# Substitutions in a minibinder against Thoeris anti-defense 2-like domain-containing protein

The target is Thoeris anti-defense 2-like domain-containing protein.

Target sequence: MKFEQALKAMKNGEKVKLPSWGGYWYWDSDKETVMIQCRPQDSDNGELLDIRETQRVEYTLLNVASDEWEIADEKNCPVLGGIATFSFGEAIKYMKRGMKVKRKGWNGKSQYIQLATGISYKAASGEVVNCEHEAIGNMAVAFVGTSGVQMGWLASQADMLADDWVFVD

Starting minibinder: QKPIDEKKLAKAASPYSKKNVQMGKELYELLGIETFGNHLTEFEAHPVEHLPEKERKDIIERVKSLRELYNIIKKLLQ

A model of the two together, with the target as the first chain:
């Protein structure tokens, strides 16, 4: 749905999200604005933000422009479904929805994996090679770490067999 | 947020698409006039370059329209 419908839904007491989100937006009638319920990262409750106080300005404009809004429920929203940890198979499923995931023991927000699609690269010659479409050969799991991005993350046997995968915002 | 006079907004924003006018109203309702302006200014200074070129061009054009609607709304609130 477009954001106009999502805003009407929120004012009627619904929760709304974009497909890649672990959390949701809702209308706070006392504050007369949208509150952002973020996904919990560890044992703590997820951060609750007032949309008027967020530092993520570019995401606010992009989000309002989207037509992919959906009603958040226990099936499509990790924070509403009470999903704490999951298997690597589920981690792949969530990455295909555009979500970021990590092992529970990985260092904070600084380390996670995500699905990269439409990959472009700069060759050693300096030539930029752009991919304008998504294909199997143009997708990779990327590891984002403190030292940079590893395109084509190498899963260990321990990673693939783990059940301690969690969301990152 | 101070309510916008819908008749005055419709008249002042008549050159703009119904979709863009609705988005400007929604951003004002969510953010208030000061925060709306701050978001536009920050985006104009630091446009999203991580998006595919087509998406980036589309959002840049949309932000231009939102700046005009912000100016209209700001005048109506005075």
């Amino acid at each position: 749905m477009k954001f106009e419908q999502a805003l009407k839904a929120m004012k009627n007491g619904e929760k709304v999200k974009l497909p890649s989100w672990g959390g949701y937006w809702y209308w706070d009638s006392d504050k007369e604005t949208v509150m952002i319920q973020c996904r919990p990262q560890d044992s703590d409750n997820g951060e609750l933000l007032d949309i008027r106080e967020t530092q993520r300005v570019e995401y606010t404009l992009l989000n309002v422009a989207s037509d992919e809004w959906e009603i958040a429920d226990e099936k499509n929203c990790p924070v509403l479904g009470g999903i704490a940890t999951f298997s690597f198979g589920e981690a792949i499923k969530y990455m295909k929805r555009g979500m970021k995931v990590k092992r529970k023991g990985w260092n904070g927000k600084s380390q996670y994996i995500q699905l990269a699609t439409g990959i472009s690269y700069k060759a050693a010659s300096g030539e930029v090679v752009n991919c304008e479409h998504e294909a199997i050969g143009n997708m990779a799991v990327a590891f984002v770490g403190t030292s940079g991005v590893q395109m084509g993350w190498l899963a260990s046997q321990a990673d693939m067999l783990a059940d301690d995968w969690v969301f990152v915002d | 947020q101070k309510p916008i006079d819908e008749k005055k907004l419709a008249k002042a924003a008549s050159p703009y698409s119904k979709k863009n006018v609705q988005m400007g109203k929604e951003l004002y309702e969510l953010l208030g006039i000061e925060t709306f302006g701050n978001h536009l200014t920050e985006f104009e200074a630091h446009p999203v370059e991580h998006l595919p070129e087509k998406e980036r061009k589309d959002i840049i054009e949309r932000v231009k329209s939102l700046r005009e609607l912000y100016n209209i709304i700001k005048k109506l609130l005075q």

Every structure and binding outcome here is a prediction from a modelled interface, not a measurement.

## Round 1: E42L

Problem: What happens when E42, in the binder's third helix, trades its charge for a hydrophobic leucine?

Solution: E42L leaves predicted binding about the same. The glutamate rests against target V57, whereas leucine only grazes it, and binder I59 gains contact with target E58 and L61. A hydrophobic neighbor evidently does not guarantee a better fit for leucine. The starting design remains the current lead.

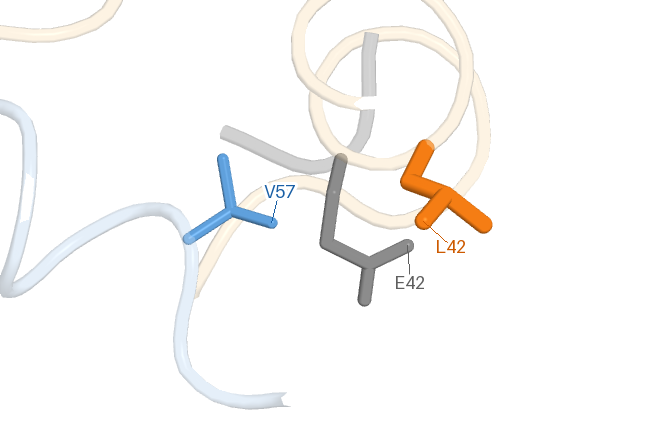
E42L beside target V57, with the old side chain gray, the new one orange and target residues blue. Here and below, any dashes link polar atoms that lie close in one sampled model; the text counts only contacts that most of the models share.

## Round 2: T35R

Problem: How does a long, positive arginine fare in place of T35, in binder helix 3?

Solution: The calculation is indifferent to T35R. Both side chains lie against target R52; arginine adds a salt bridge to target E53, and binder M23 reaches target V64. The cost of desolvating and ordering an arginine may cancel the bridge's benefit. T35 stays.

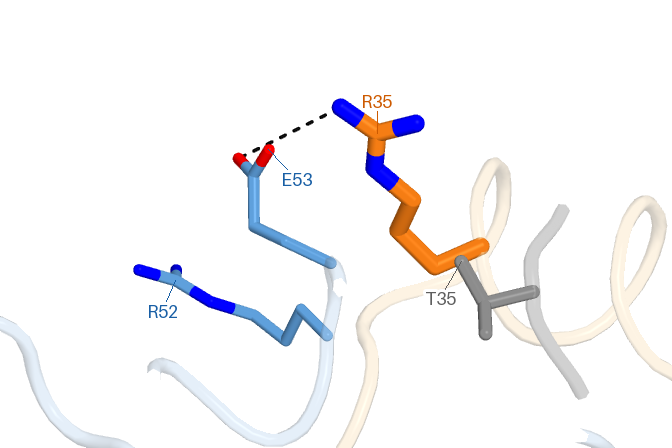
T35R with target R52 and E53.

## Round 3: E26D

Problem: Does it matter if E26, in binder helix 2, keeps its charge but loses a methylene group?

Solution: E26D is favored by the calculation and becomes the current lead. Glutamate hydrogen-bonds to the backbone of target E4, but also brings its negative charge close to that residue's own. Aspartate still contacts target F3 and E4, with neither the bond nor the close approach of charges. Binder M23 also gains contact with target L61, and binder E29 with target L7 and K11. Relief from repulsion plausibly outweighs the lost bond.

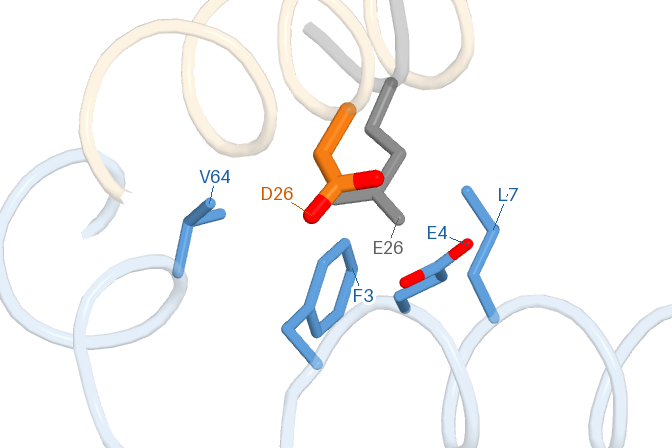
E26D among target F3, E4, L7 and V64.

## Round 4: I59R

Problem: What follows when arginine replaces the hydrophobic I59 in binder helix 4?

Solution: With I59R, the design is about as likely to bind, by the model. Isoleucine meets target L61 and L62, while arginine merely brushes target E58. Binder F43 gains contact with target V57, and binder E29 loses its packing against target K11. These contacts do not explain why leaving the leucines costs so little. The current lead is unchanged.

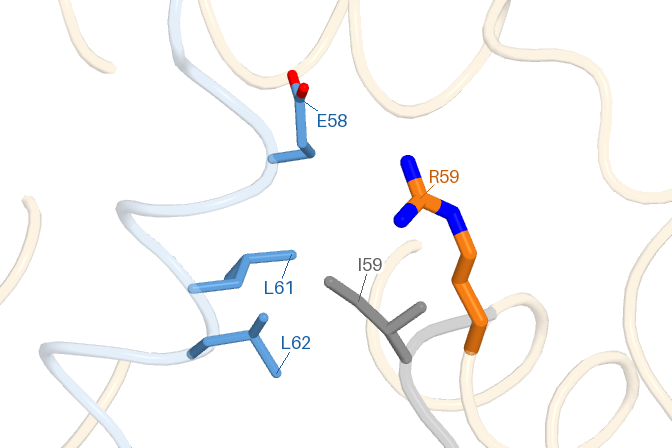
I59R near target E58, L61 and L62.

## Round 5: I59L

Problem: And if binder I59 becomes its isomer, leucine?

Solution: I59L makes predicted binding much stronger and is carried forward. Leucine keeps the contacts with target L61 and L62 and extends to target E58. Its branch sits one carbon farther from the backbone, which probably fits this surface better and is generally more comfortable in a helix.

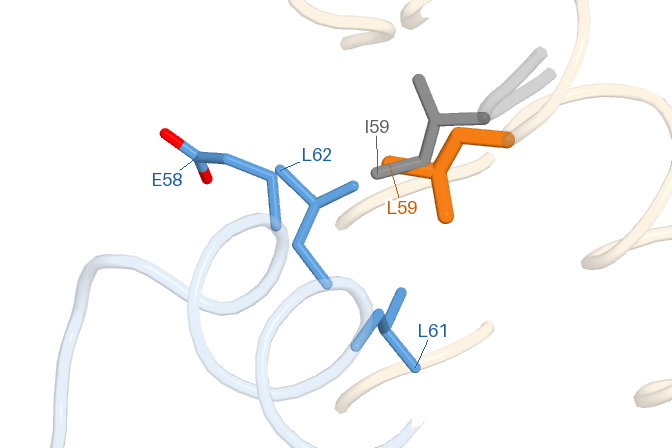
I59L with target E58, L61 and L62.

## Round 6: L27I

Problem: What does the opposite exchange, leucine to isoleucine, do at L27 in binder helix 2?

Solution: The modelled interface deteriorates sharply with L27I. Leucine sits against target L61 and V64; isoleucine keeps V64 but exchanges L61 for target T60. Surrounding contacts shift too: binder H39, for example, leaves target V57 and hydrogen-bonds to the backbone of target R52. Branching near the backbone seems to spoil the fit against L61, so L27 stays.

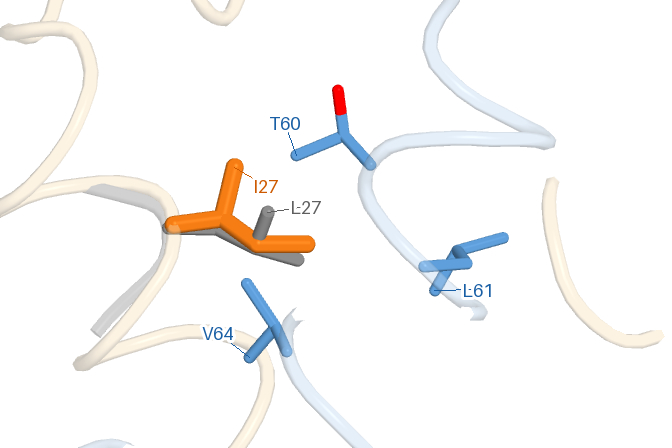
L27I beside target T60, L61 and V64.

## Round 7: K19V

Problem: Suppose K19, in binder helix 2, becomes a short, uncharged valine. What is the effect?

Solution: K19V is disfavored by the calculation and is set aside. Lysine only skims target A65, and valine has no lasting contact with the target. So small a contact hardly explains the result; the lost positive charge or valine's poorer helix propensity may contribute.

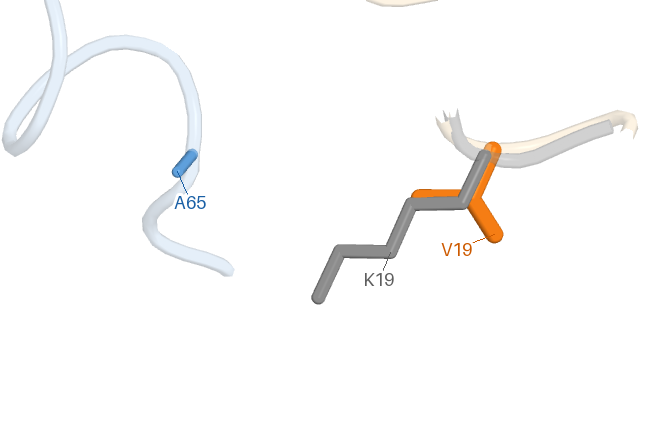
K19V near target A65.

## Round 8: L30I

Problem: How does isoleucine compare with leucine at position 30, farther along binder helix 2?

Solution: L30I improves the modelled interface and joins the current lead. Leucine touches target F3, V34 and I51. Isoleucine keeps F3 and V34, trades I51 for target L7, and makes a backbone hydrogen bond to target T33.

Elsewhere, hydrogen bonds form from the backbone of binder Q1 to target E32 and from binder K19 to the backbone of target A65, while one from binder H50 to target Y59 disappears. Binder D26 shifts from target E4 to L7. The same exchange is costly at position 27, so local shape probably decides which isomer fits.

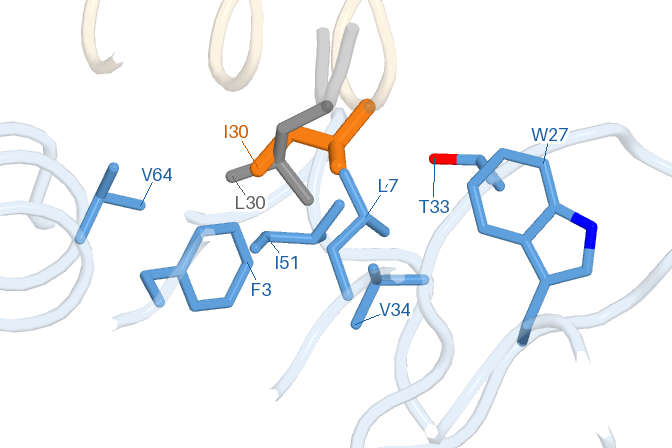
L30I among target F3, L7, W27, T33, V34, I51 and V64.

## Round 9: E42K

Problem: What comes of reversing the charge of E42 in binder helix 3?

Solution: Predicted binding holds steady with E42K. Lysine leans on target V57 just as glutamate does, presumably through the hydrocarbon stretch that both possess. With leucine also tolerated, charge seems to matter little here. The current lead keeps E42.

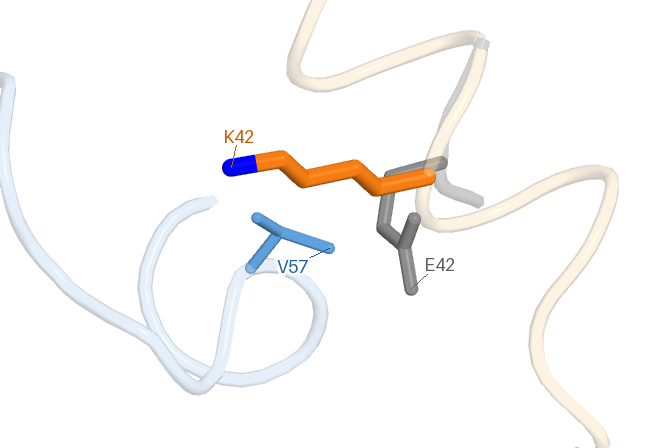
E42K beside target V57.

## Round 10: Q1H

Problem: Does histidine in place of Q1, in the binder's N-terminal loop, change anything?

Solution: Q1H is neither favored nor disfavored by the calculation, and is not kept. Either residue hydrogen-bonds to target E32 through its own backbone, which may be why the exchange is tolerated. Binder H39 loses contact with target T60 at no evident cost.

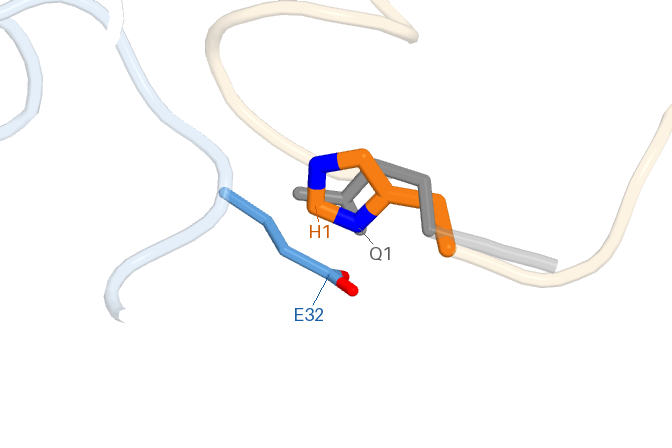
Q1H with target E32.

## Round 11: Q1W

Problem: What about a larger ring system, tryptophan, at binder position 1?

Solution: Q1W makes the design less likely to bind, by the model. The backbone hydrogen bond to target E32 vanishes, and tryptophan finds no stable contact in return. Its bulk may keep the terminus from settling where glutamine and histidine can. Q1 stays.

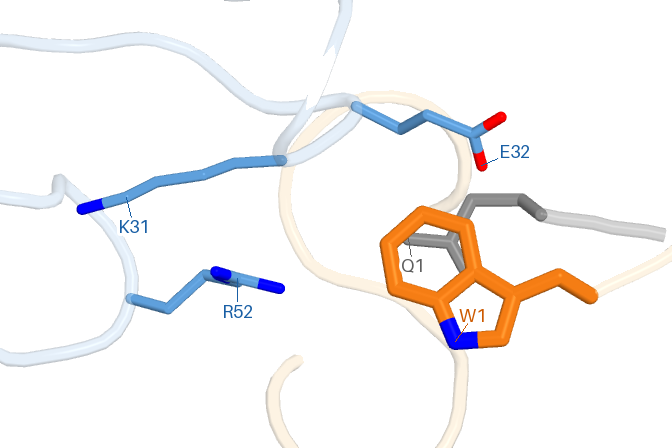
Q1W near target K31, E32 and R52.

## Round 12: D26E

Problem: With I30 and L59 now in the binder, how does a return to glutamate at position 26 fare?

Solution: D26E is strongly disfavored by the calculation. Aspartate contacts target F3 and L7. Glutamate keeps these and regains contact with target E4, including the hydrogen bond to its backbone, but again brings the negative charges together. Binder K19 loses its bond to target A65, and binder E29 leaves target L7. As in round 3, repulsion appears to cost more than the hydrogen bond returns, and D26 is retained.

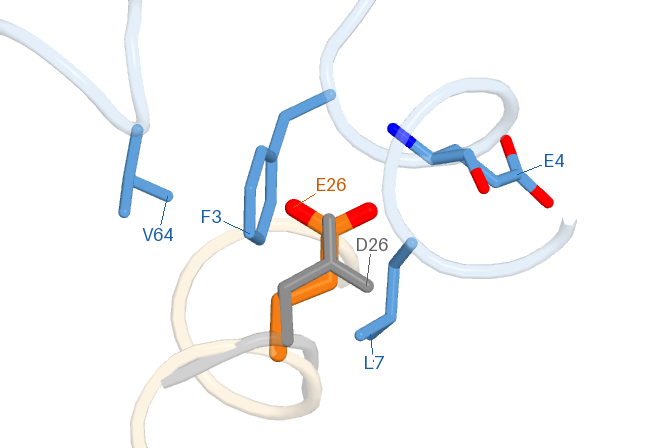
D26E among target F3, E4, L7 and V64.

## Round 13: V48G

Problem: What happens when V48, in the loop between binder helices 3 and 4, loses its side chain?

Solution: Predicted binding is stronger with V48G, which becomes the current lead. Valine presses against target E58, while glycine scarcely reaches it. The gains lie elsewhere: binder L51 meets target Y59, and binder K19 settles against target A65 and forms a salt bridge with target D67. Removing a beta-branched residue may let the loop relax and the binder seat itself differently.

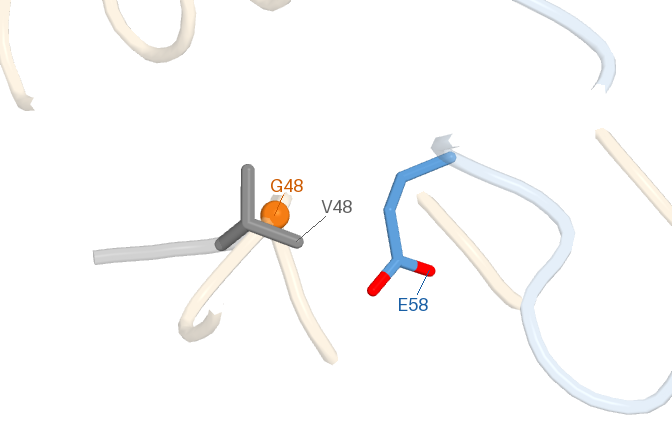
V48G beside target E58.

## Round 14: F43K

Problem: How does the interface respond when lysine replaces the aromatic F43 in binder helix 3?

Solution: F43K leaves the design far less likely to bind, by the model. Phenylalanine lies across target E58 and L61. The variant cannot be placed reliably on the target, so its contacts are unknown. A flexible, charged chain is probably a poor replacement for a ring covering L61, and F43 stays.

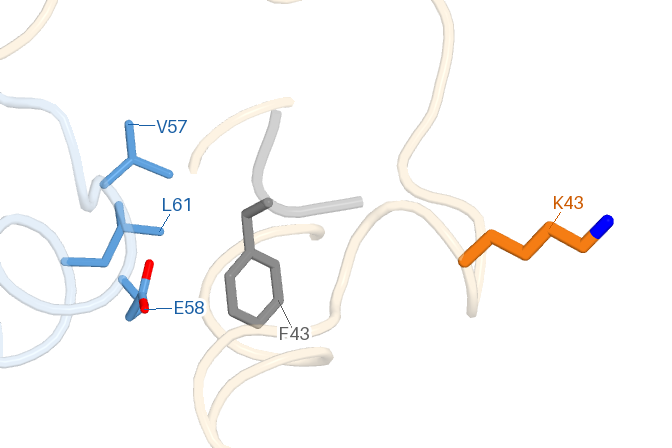
F43K, with the variant laid onto the earlier design's pose, near target V57, E58 and L61.

## Round 15: H50N

Problem: What does a smaller polar residue, asparagine, do in place of the binder's loop residue H50?

Solution: H50N makes no clear difference to predicted binding. Histidine rests on target R56, whereas asparagine makes no persistent contact, suggesting that this interaction contributes little. The current lead keeps H50.

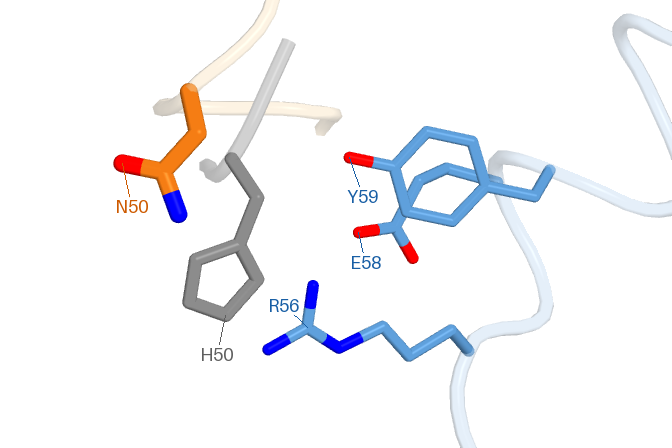
H50N with target R56, E58 and Y59.

## Round 16: G48Q

Problem: What if the binder's loop position 48 takes a side chain again, this time glutamine?

Solution: The calculation rates G48Q about level with the current lead, which keeps glycine. Glutamine restores the contact with target E58 that glycine nearly lacks, and binder H50 also touches and hydrogen-bonds to E58. Meanwhile, binder K19 loses its packing against target A65 and its salt bridge to target D67. These changes may cancel, and the gain in round 13 may owe more to removing valine than to glycine itself.

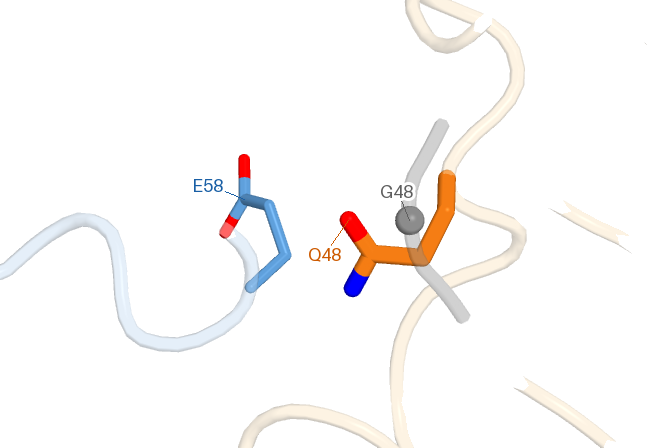
G48Q beside target E58.

## Round 17: L59K

Problem: How does a positive lysine fare in place of L59 in binder helix 4?

Solution: Predicted binding is much weaker with L59K, so L59 stays. Leucine contacts target E58, L61 and L62, but lysine holds on to none of them. Binder K19 also loses its hold on target A65, and binder M23 on target L61. Lost hydrophobic packing is the likely cause. Arginine's neutral result in round 4 is compatible with this, since it is compared with the less favored isoleucine.

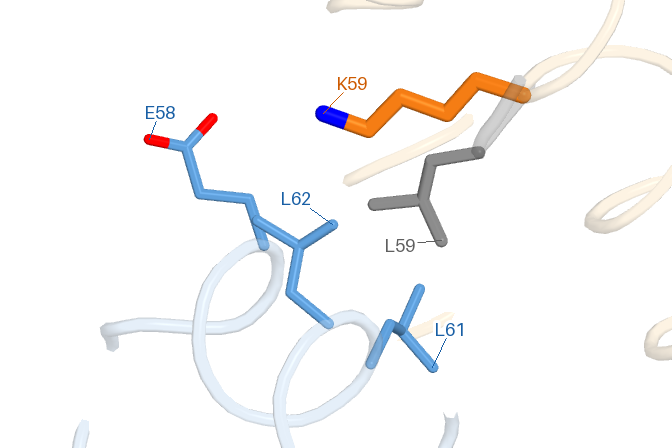
L59K near target E58, L61 and L62.

## The final design and what the target wants

The best design is the lead from round 13. It carries E26D, L30I, V48G and I59L, its interface is modelled with confidence, and its predicted binding is much stronger than that of the start.

Final sequence: QKPIDEKKLAKAASPYSKKNVQMGKDLYEILGIETFGNHLTEFEAHPGEHLPEKERKDLIERVKSLRELYNIIKKLLQ

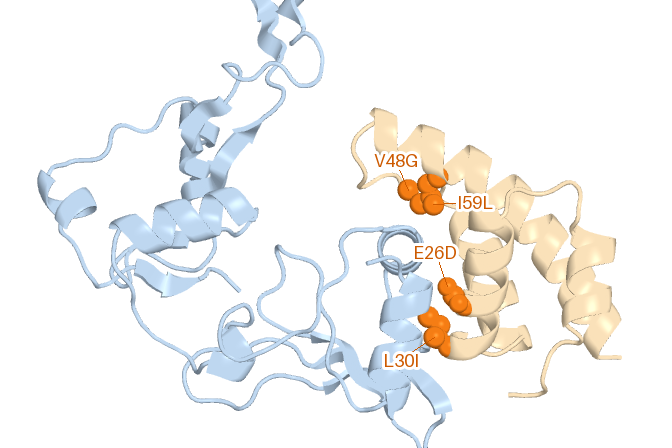
The final complex, with the target pale blue, the binder pale orange and side chains that differ from the start as orange spheres.

The predictions favor closely fitted hydrophobic side chains on the target's helices. Binder M23, L27, F43 and L59 gather around target L61, while binder I30 covers target F3, L7 and V34. Shape matters: leucine is preferred at binder positions 27 and 59, and isoleucine at 30.

Around this core, the favored binder has a short aspartate at 26, keeps K19 near target A65 and D67, and has glycine or glutamine at 48. Its E29 pairs with target K11, though no substitution tests that position. Binder positions 35, 42 and 50 tolerate the replacements tried without benefiting.

In the binder, the predictions argue against lysine at 43 or 59, isoleucine at 27, valine at 19 or 48, tryptophan at 1, and a glutamate at 26 that reaches toward the like charge of target E4.